# Fitting a minibinder to the helical face of a lyase

Our target is an enzyme of the lyase family. The site we are looking at is a mostly helical surface, with a hydrophobic middle, charged side chains along its rim, and a glycine-containing stretch at one end where a loop runs into a helix.

Here is the target sequence: MNMTAMQRIQESEPSSRIESDSMGQIAVPANHYWGAQTERSLHHFAIGEDRMPAELIRAFAILKKAAALVNHDLGKLPQDKMELIVRAADEVISGRHTDEFPLRIWQTGSGTQTNMNVNEVISNRTIELASGE

And here is our starting design, a minibinder of 81 residues: MSKKDIKDKIDALKDAESDDEVIDIFKALSGVDSPKANSFIRDNAAWIVQGFRESDEDEQLILLKAIIRILKELEDEEEDQ

Predicted starting complex, target first:
Amino acid sequence: MNMTAMQRIQESEPSSRIESDSMGQIAVPANHYWGAQTERSLHHFAIGEDRMPAELIRAFAILKKAAALVNHDLGKLPQDKMELIVRAADEVISGRHTDEFPLRIWQTGSGTQTNMNVNEVISNRTIELASGE
Amino acid sequence: MSKKDIKDKIDALKDAESDDEVIDIFKALSGVDSPKANSFIRDNAAWIVQGFRESDEDEQLILLKAIIRILKELEDEEEDQ
């Protein structure tokens, strides 16, 4: 062991942030939009062979956009927040943020986990857009 | 299932007026009939219908595949419990 080698490894790792879900808190890489559910899925399942197809990612983003529009029409979501969610969802639908969907097709539940991954990415991108970024 | 049958089901989804209609349509499309799958549709029916109304024909097929995948996975989770 050499302290310099350990320091170099630690210094090269990305910073993290704390996200939470119903199971508690977890550290997530600060340079990504995904949140606690996606991070737990990555820790629980080894890397598979193929990522989710882009078409399925788009389908889940369309559902999130539709949810924002309906919740606004029902009076459950303010217009300014709805518009930011729609912008974030439209970015994903158009093929942006492709590095934010790391989950693989090799497991039962991967579709529901990918739906949660898309929800997390859109939610965190929406927060970023609200801050003017 | 034929392309016409799928198109007819998608048209019925866009016109659905209740959560139960959406559940019944997805039972026919997916073959899934489980409490978790039905609850997922019931919790999201308005959003699902709106998603199909906003989508073109190619997007509708992709959306259909995504939802059916979720329903089948929810059914499998129940059988594993």
């Amino acid at each position: 062991m050499n302290m310099t080698a350990m320091q170099r490894i630690q210094e090269s790792e990305p910073s993290s942030r704390i996200e939470s879900d119903s199971m508690g808190q977890i550290a997530v890489p600060a340079n990504h939009y995904w949140g606690a559910q996606t991070e737990r899925s990555l820790h629980h399942f080894a890397i598979g062979e193929d990522r989710m197809p882009a078409e399925l990612i788009r389908a889940f983003a369309i559902l999130k956009k539709a949810a924002a529009l309906v919740n606004h029409d029902l009076g459950k979501l303010p217009q300014d927040k709805m518009e930011l969610i729609v912008r974030a969802a439209d970015e994903v639908i158009s093929g942006r943020h492709t590095d934010e969907f790391p989950l693989r097709i090799w497991q039962t539940g991967s579709g529901t986990q990918t739906n949660m991954n898309v929800n997390e990415v859109i939610s965190n991108r929406t927060i970023e857009l609200a801050s003017g970024e | 299932m034929s392309k016409k049958d799928i198109k007819d089901k998608i048209d019925a989804l866009k016109d659905a007026e209740s959560d139960d209609e959406v559940i019944d349509i997805f039972k026919a499309l997916s073959g899934v009939d489980s409490p978790k799958a039905n609850s997922f549709i019931r919790d999201n029916a308005a959003w699902i219908v709106q998603g199909f109304r906003e989508s073109d024909e190619d997007e509708q097929l992709i959306l259909l595949k995504a939802i059916i995948r979720i329903l089948k996975e929810l059914e499998d989770e129940e059988e594993d419990q």

Every structure and every effect on binding here comes from a computer model's judgment of the interface, with nothing measured.

The binder meets the site with its third and fourth helices. In each round, a script mutates the running best, and we compare the variant with it. Mutations always belong to the binder, and when a residue is the target's, I will say so.

## Where helices 3 and 4 meet the target

Round 1 combines G51N, I67L and I70M, and the set is predicted to be deleterious. In the starting design, G51 on helix 3 just grazes target I62 and A66. On helix 4, I67 rests on target L63, while I70 nestles against target F60, T112 and N115. After the mutations, the model cannot place the binder with confidence. Crowding or a poorer hydrophobic fit could be responsible, but we cannot single out one change.

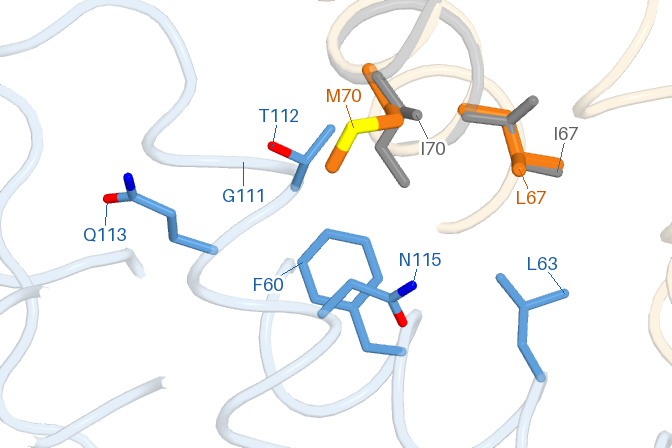
I70M and I67L are laid onto the earlier design's pose near target F60, L63, T112 and N115, with old side chains in gray, new ones in orange and target residues in blue. Throughout, dashed lines are the polar contacts of just the one model drawn; the discussion ignores those that don't recur across predictions.

In round 2, Q50M, A66S and L74E together give a poorer predicted binder. Q50, on helix 3, normally lies against target A66 and V70. On helix 4, the binder's A66 meets target F60, and its L74 brushes target T112. The variant has no reliable pose. Two of its mutations put polar groups where there were nonpolar ones, which may be part of the cost.

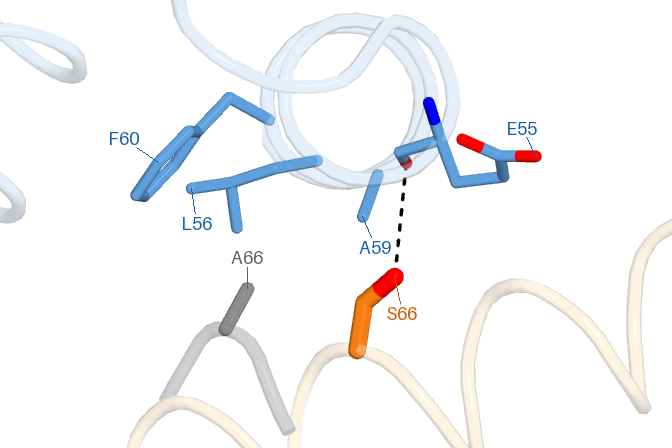
The binder's A66S is shown with target E55, L56, A59 and F60.

Round 3 brings W47A, Q50V and R69K, a combination predicted to be neutral. On helix 3, W47 covers target A67 and V70; alanine instead meets target A66 and A67, while neighboring A46 picks up target V70. V50 keeps the partners of the glutamine it replaces. On helix 4, R69 leans on target M52 and hydrogen-bonds to target S110. Lysine trades those for contact with target G111, which E73 now packs against too. So these original side chains can be replaced as a group, though gains may be hiding losses. We keep the starting design.

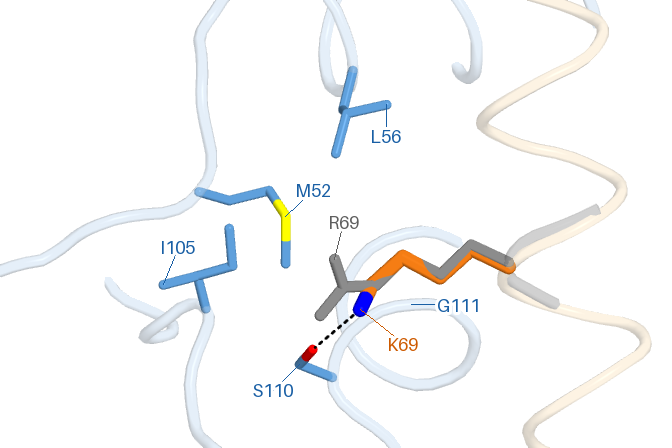
R69K is shown among target M52, L56, I105, S110 and G111.

## Along helix 4

Round 4 makes a single mutation, E59L, and the modelled interaction gets weaker. E59 sits early in helix 4, where it forms a salt bridge with target R58 and lies against target I62. Leucine could in principle supply the nonpolar contact, but it has no charge to pair with arginine. The binder's placement becomes uncertain, and I infer that the charge pair helps hold this end of the helix.

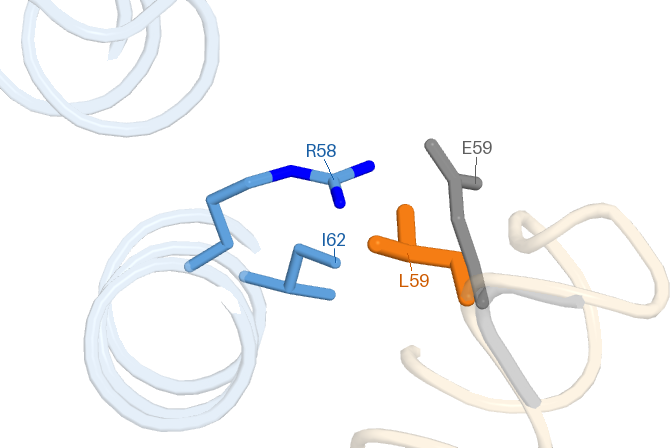
E59L is overlaid on the earlier design's pose beside target R58 and I62.

K65I, in round 5, is computed to be unfavorable. K65, also on helix 4, has no consistent partner on the target in the starting design, yet with isoleucine there the model finds no convincing arrangement. The starting contacts do not explain this result.

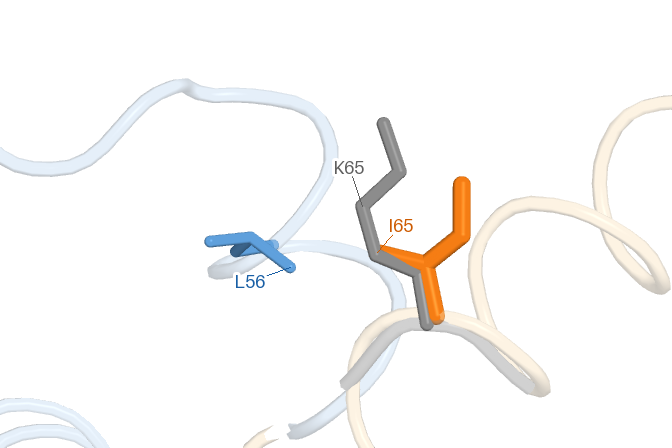
K65I is shown with target L56.

Round 6 tries I70T, which scores below the running best. Remember that I70 fits against target F60, T112 and N115. Threonine branches in the same way as isoleucine, but it is shorter and carries a hydroxyl, and with it the complex is no longer well defined. The likely lesson is that the surface beside that aromatic ring calls for more nonpolar bulk.

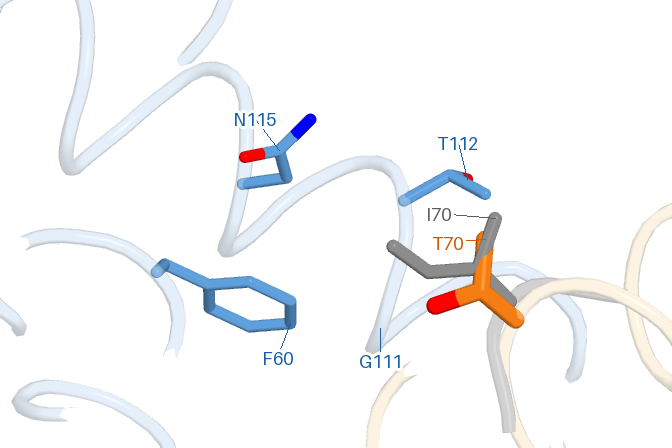
I70T is placed on the earlier design's pose among target F60, G111, T112 and N115.

## The hydrophobic middle and its flanks

With L63M, I67L and E77W in round 7, we get a poorer predicted binder. The binder's L63 sits on target A59 and L63, and I67, a turn further along helix 4, shares that target leucine. E77 only skims target G109. No dependable pose emerges for the variant, so the cause could be the reshaped central side chains, the large ring at the edge, or both.

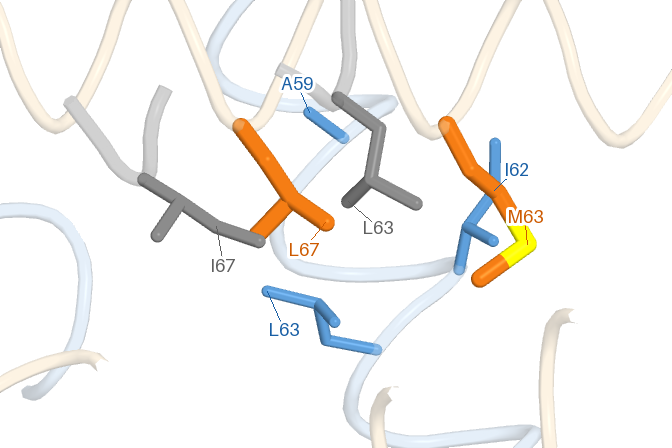
The binder's L63M and I67L appear with target A59, I62 and L63.

Round 8 takes E54V, L63Y and I67S, and is predicted to be deleterious. E54, on helix 3, has only glancing contact with target K65 and L69. The other two mutations alter both side chains that press on target L63, making one larger and aromatic and the other small and polar. The model cannot settle the binder on the site. Disturbed central packing is a plausible reason, though this round does not isolate it.

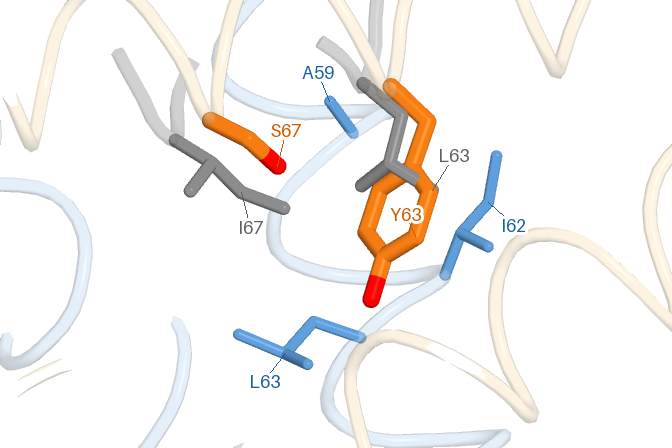
The binder's L63Y and I67S are drawn with target A59, I62 and L63.

For round 9 we have A46R, W47I and I67L, which together score about level with the running best. A46, on helix 3, hardly reaches target V70, whereas arginine extends to target L74. Isoleucine at 47 keeps the tryptophan's partners, target A67 and V70, and adds target L63 and A66. L67 still rests on target L63, so leucine can be accommodated there, at least in this company. Notice that broader contact does not automatically improve the prediction. None of these mutations is carried forward.

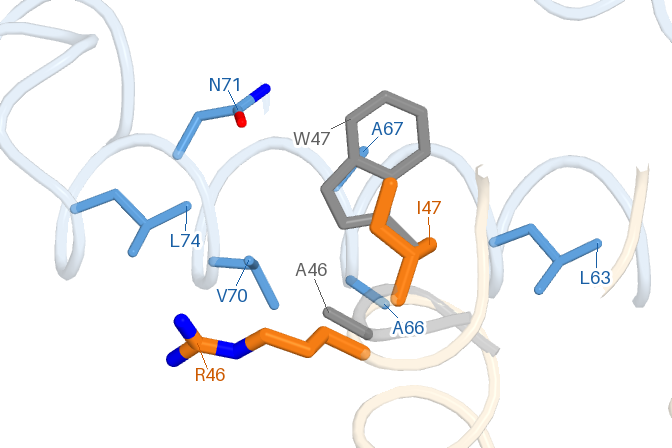
W47I and A46R are shown with target L63, A66, A67, V70 and L74.

## The far end of helix 4 and the target's loop

Round 10 introduces I62A, R69G and E73K, and the modelled interaction weakens. The binder's I62 ordinarily lies against target E55, and R69 engages target M52 and S110. E73 sits on target G109 and hydrogen-bonds to the backbone of target G111 and T112. Backbone NH groups at the start of a helix are natural partners for a carboxylate, and lysine cannot accept their hydrogen bonds. That may contribute to the uncertain pose, but two other side chains are cut back at the same time.

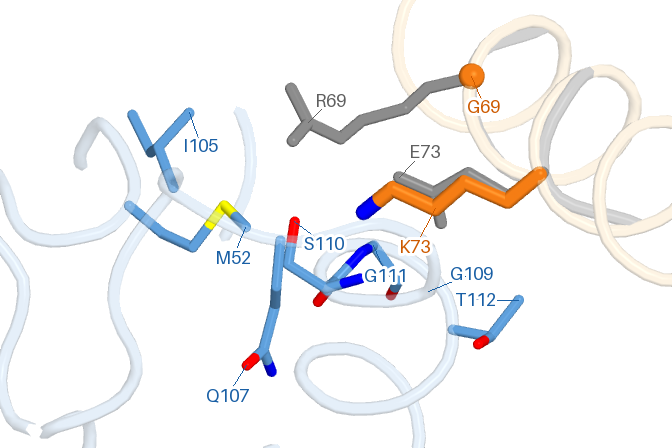
E73K and R69G are laid onto the earlier design's pose near target M52, I105 and G109 through T112.

In round 11, K65R, A66I and E73D are computed to be unfavorable. Position 65, with no steady contact beforehand, keeps its charge. The binder's A66, which faces target F60, becomes considerably bulkier, and the acid at 73 becomes a carbon shorter. We have no trustworthy pose to inspect, so crowding at the ring and failure to reach the target backbone both remain guesses.

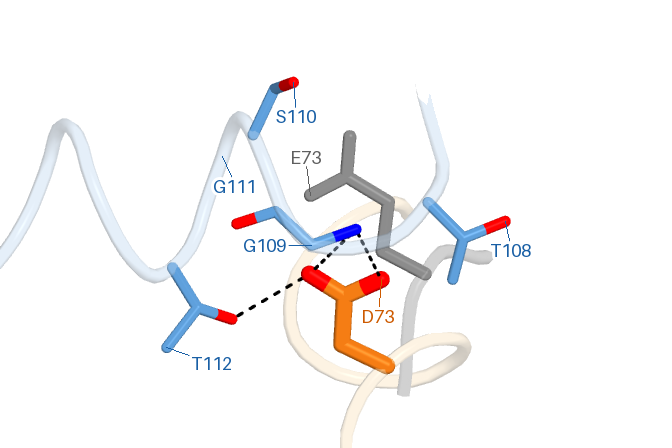
E73D appears beside target T108, G109, S110, G111 and T112.

Round 12 is I70K alone, and it scores below the running best. A charged amine replaces the branched hydrocarbon that fits against target F60, T112 and N115, and the model loses confidence in the placement. Burying a charge without a partner is costly. Taken with the threonine result, this suggests that position 70 should stay nonpolar.

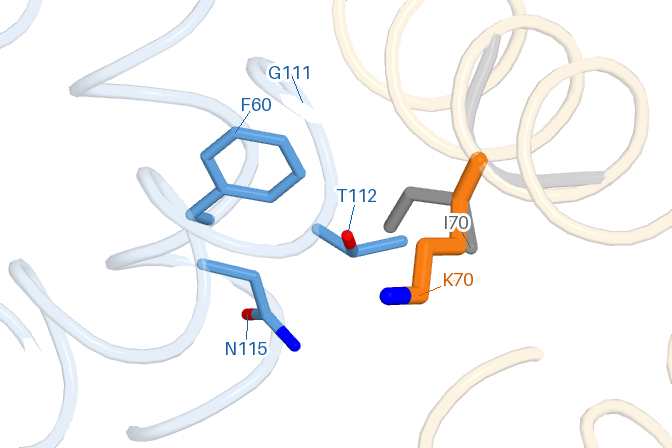
I70K is overlaid on the earlier design's pose with target F60, G111, T112 and N115.

## Facing the target's central helix

G51I, our mutation in round 13, makes a poorer predicted binder. Glycine has only a hydrogen for a side chain, and even so it grazes target I62 and A66. With isoleucine, the binder has no clear position. My reading is that the helices pass too close here for a bulky, branched group.

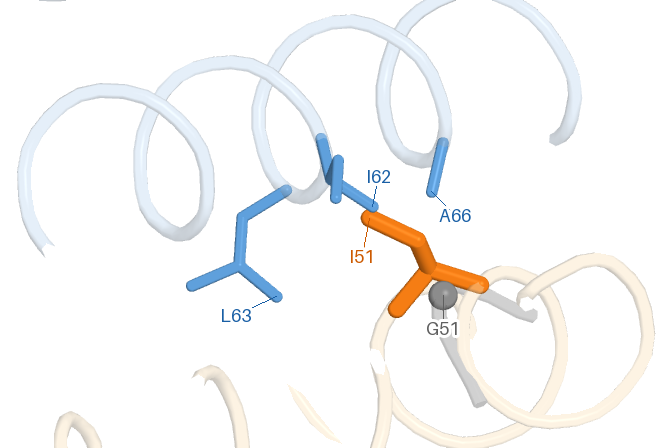
G51I is set on the earlier design's pose beside target I62, L63 and A66.

Round 14 tests the binder's L63W, and the modelled interaction gets weaker. Leucine fits against target A59 and L63 in the middle of the interface, while tryptophan leaves the docking unresolved. Both are hydrophobic, so the probable issue is shape: a broad, rigid ring may hold the helices apart.

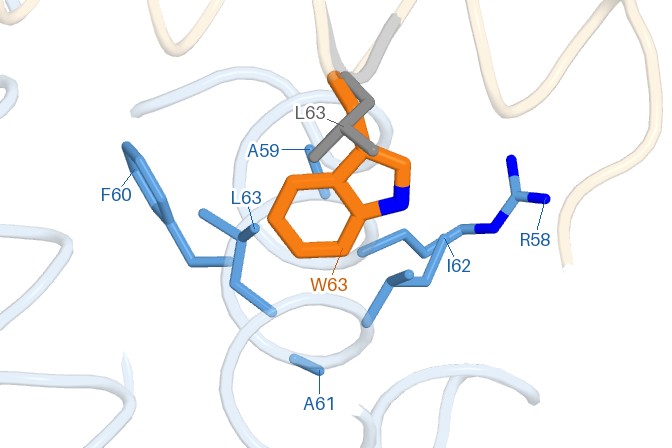
The binder's L63W is laid onto the earlier design's pose along target R58 through L63.

Round 15 groups E59L, I62T and K65R, and the result is computed to be unfavorable. We again remove the acid that pairs with target R58. The binder's I62, which lies on target E55, becomes smaller and more polar, while position 65 stays positive. The pose is unreliable. Since E59L is deleterious by itself, we learn little about its companions.

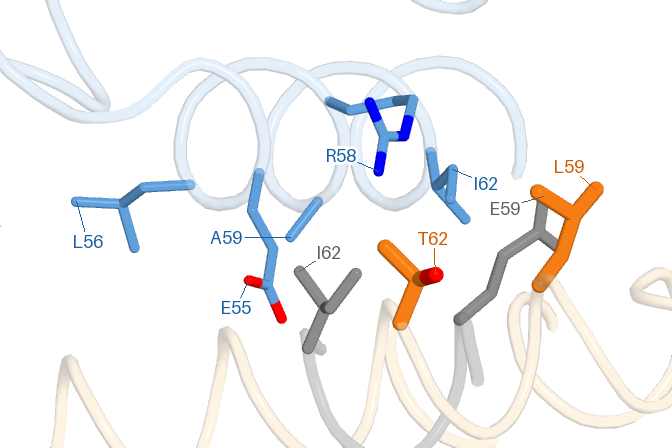
The binder's I62T and E59L are shown with target E55, R58, A59 and I62.

In round 16, the binder's L63E, A66E and E73D are together predicted to be deleterious. The first two put acids where nonpolar side chains meet target A59, L63 and F60. The third shortens the side chain that reaches the backbone of target G111 and T112. The model offers no firm placement. Charge in the hydrophobic middle is a reasonable suspect, though we cannot apportion the blame. The starting design is still the running best.

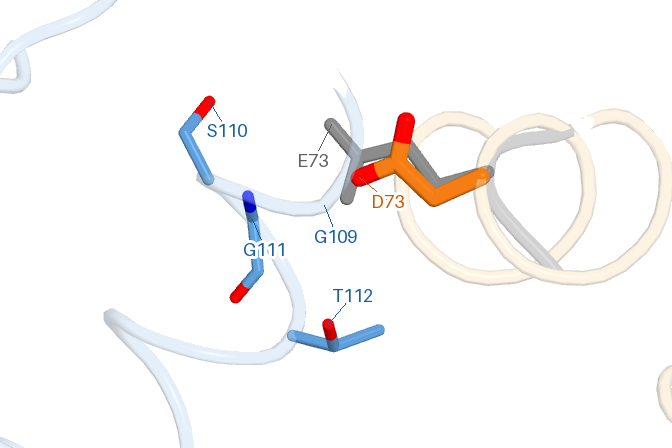
E73D is placed on the earlier design's pose next to target G109, S110, G111 and T112.

## Along helix 3

Round 17 makes the single mutation W47V, and it scores far above the running best. Valine keeps the tryptophan's contacts with target A67 and V70 and adds target A66. Helix 4 gains as well: the binder's L63 now reaches target I62, and E73 packs against target G111 and adds a hydrogen bond to target T112.

Why might a smaller residue do so much? A compact side chain may suit this alanine-lined surface and let the whole binder seat better. Alanine and isoleucine at 47 came in neutral combinations, so either valine's size is special or their companion mutations masked a benefit. W47V is carried forward in the new running best.

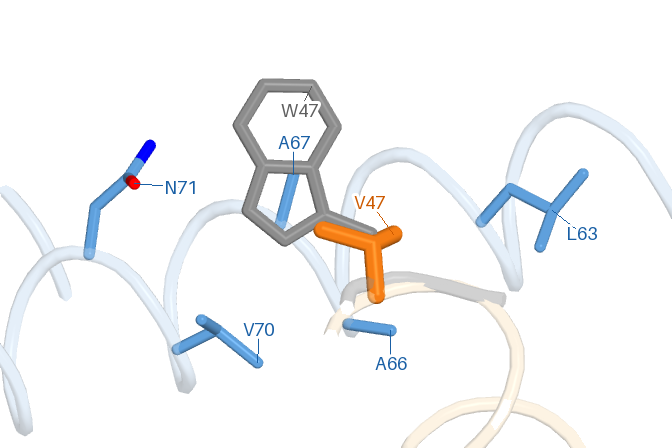
W47V is shown with target L63, A66, A67, V70 and N71.

Round 18 adds D43V, Q50R and G51A, and the modelled interaction gets stronger. Position 43 has no lasting target contact before or after. Arginine at 50 keeps glutamine's contacts with target A66 and V70, extends along target L69, and forms a salt bridge with target D73. A51 lightly touches target I62 and A66, as glycine does, and now target L63 too.

Arginine is the tempting explanation, since its hydrocarbon stem can cover nonpolar surface while its tip meets an acid. But no variant separates it from the other two, and all three join W47V in the running best.

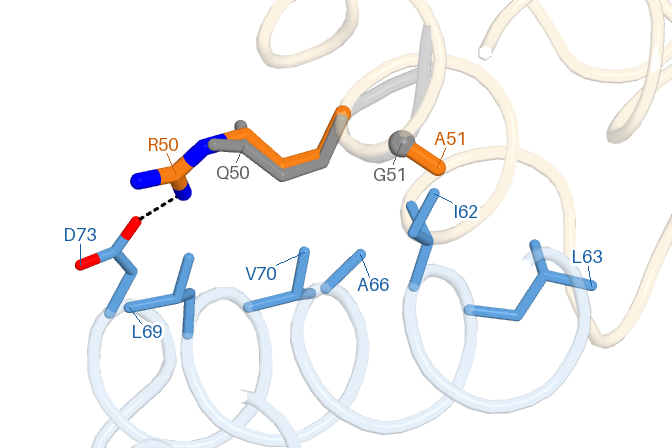
Q50R and G51A appear with target I62, L63, A66, L69, V70 and D73.

Round 19 tries A51M, which is predicted to be strongly deleterious. Alanine just fits alongside target I62, L63 and A66, and with methionine the model can no longer place the binder reliably. Isoleucine also fares badly here, and asparagine appears only in an unfavorable combination. Together these suggest a gap with room for little more than a methyl group. We keep alanine.

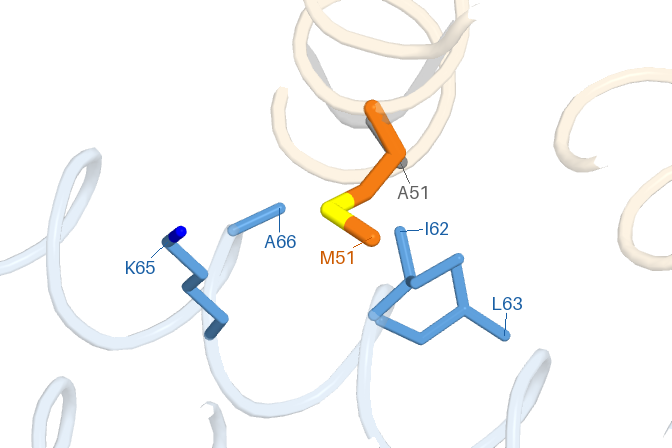
A51M is overlaid on the earlier design's pose near target I62, L63, K65 and A66.

## The interface as a whole

The overall best is the design from round 18, carrying D43V, W47V, Q50R and G51A. It is a far better predicted binder than the starting design, and its interface is modelled with confidence.

Here is its sequence: MSKKDIKDKIDALKDAESDDEVIDIFKALSGVDSPKANSFIRVNAAVIVRAFRESDEDEQLILLKAIIRILKELEDEEEDQ

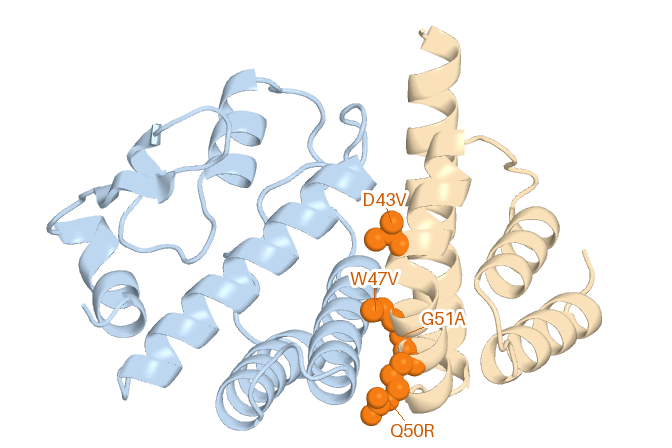
The whole final complex is shown with the target in pale blue, the binder in pale orange and the side chains that differ from the start as orange spheres.

So what does this target want from a binder? On helix 3, the predictions favor a compact hydrophobic residue at 47, with valine lying across target L63, A66, A67 and V70. The favored design also has arginine at 50, reaching over target L69 and V70 to target D73, although its individual contribution is untested. Position 51 does best small, as glycine or alanine.

On helix 4, the predictions favor keeping the aliphatic stripe. The binder's L63 and I67 meet target L63, its A66 and I70 meet target F60, and its I62 lies along target E55, R58 and A59. Polar contacts flank that stripe. At one end, E59 pairs with target R58, and in the final model K65 pairs with target E55, a possible clue to why isoleucine does poorly there. At the other, R69 hydrogen-bonds to target S110 and the backbone of target I105, while E73 engages the backbone of target S110 through T112. Those last two binder positions are only ever mutated in combinations, and one containing lysine at 69 is tolerated.

As for what to avoid, the clearest predicted penalties come from bulk at 51, tryptophan at 63, a polar or charged residue at 70, and a hydrophobic replacement for the charge at 59 or 65. What the predictions favor is modestly sized nonpolar side chains through the middle, with complementary charges around the rim.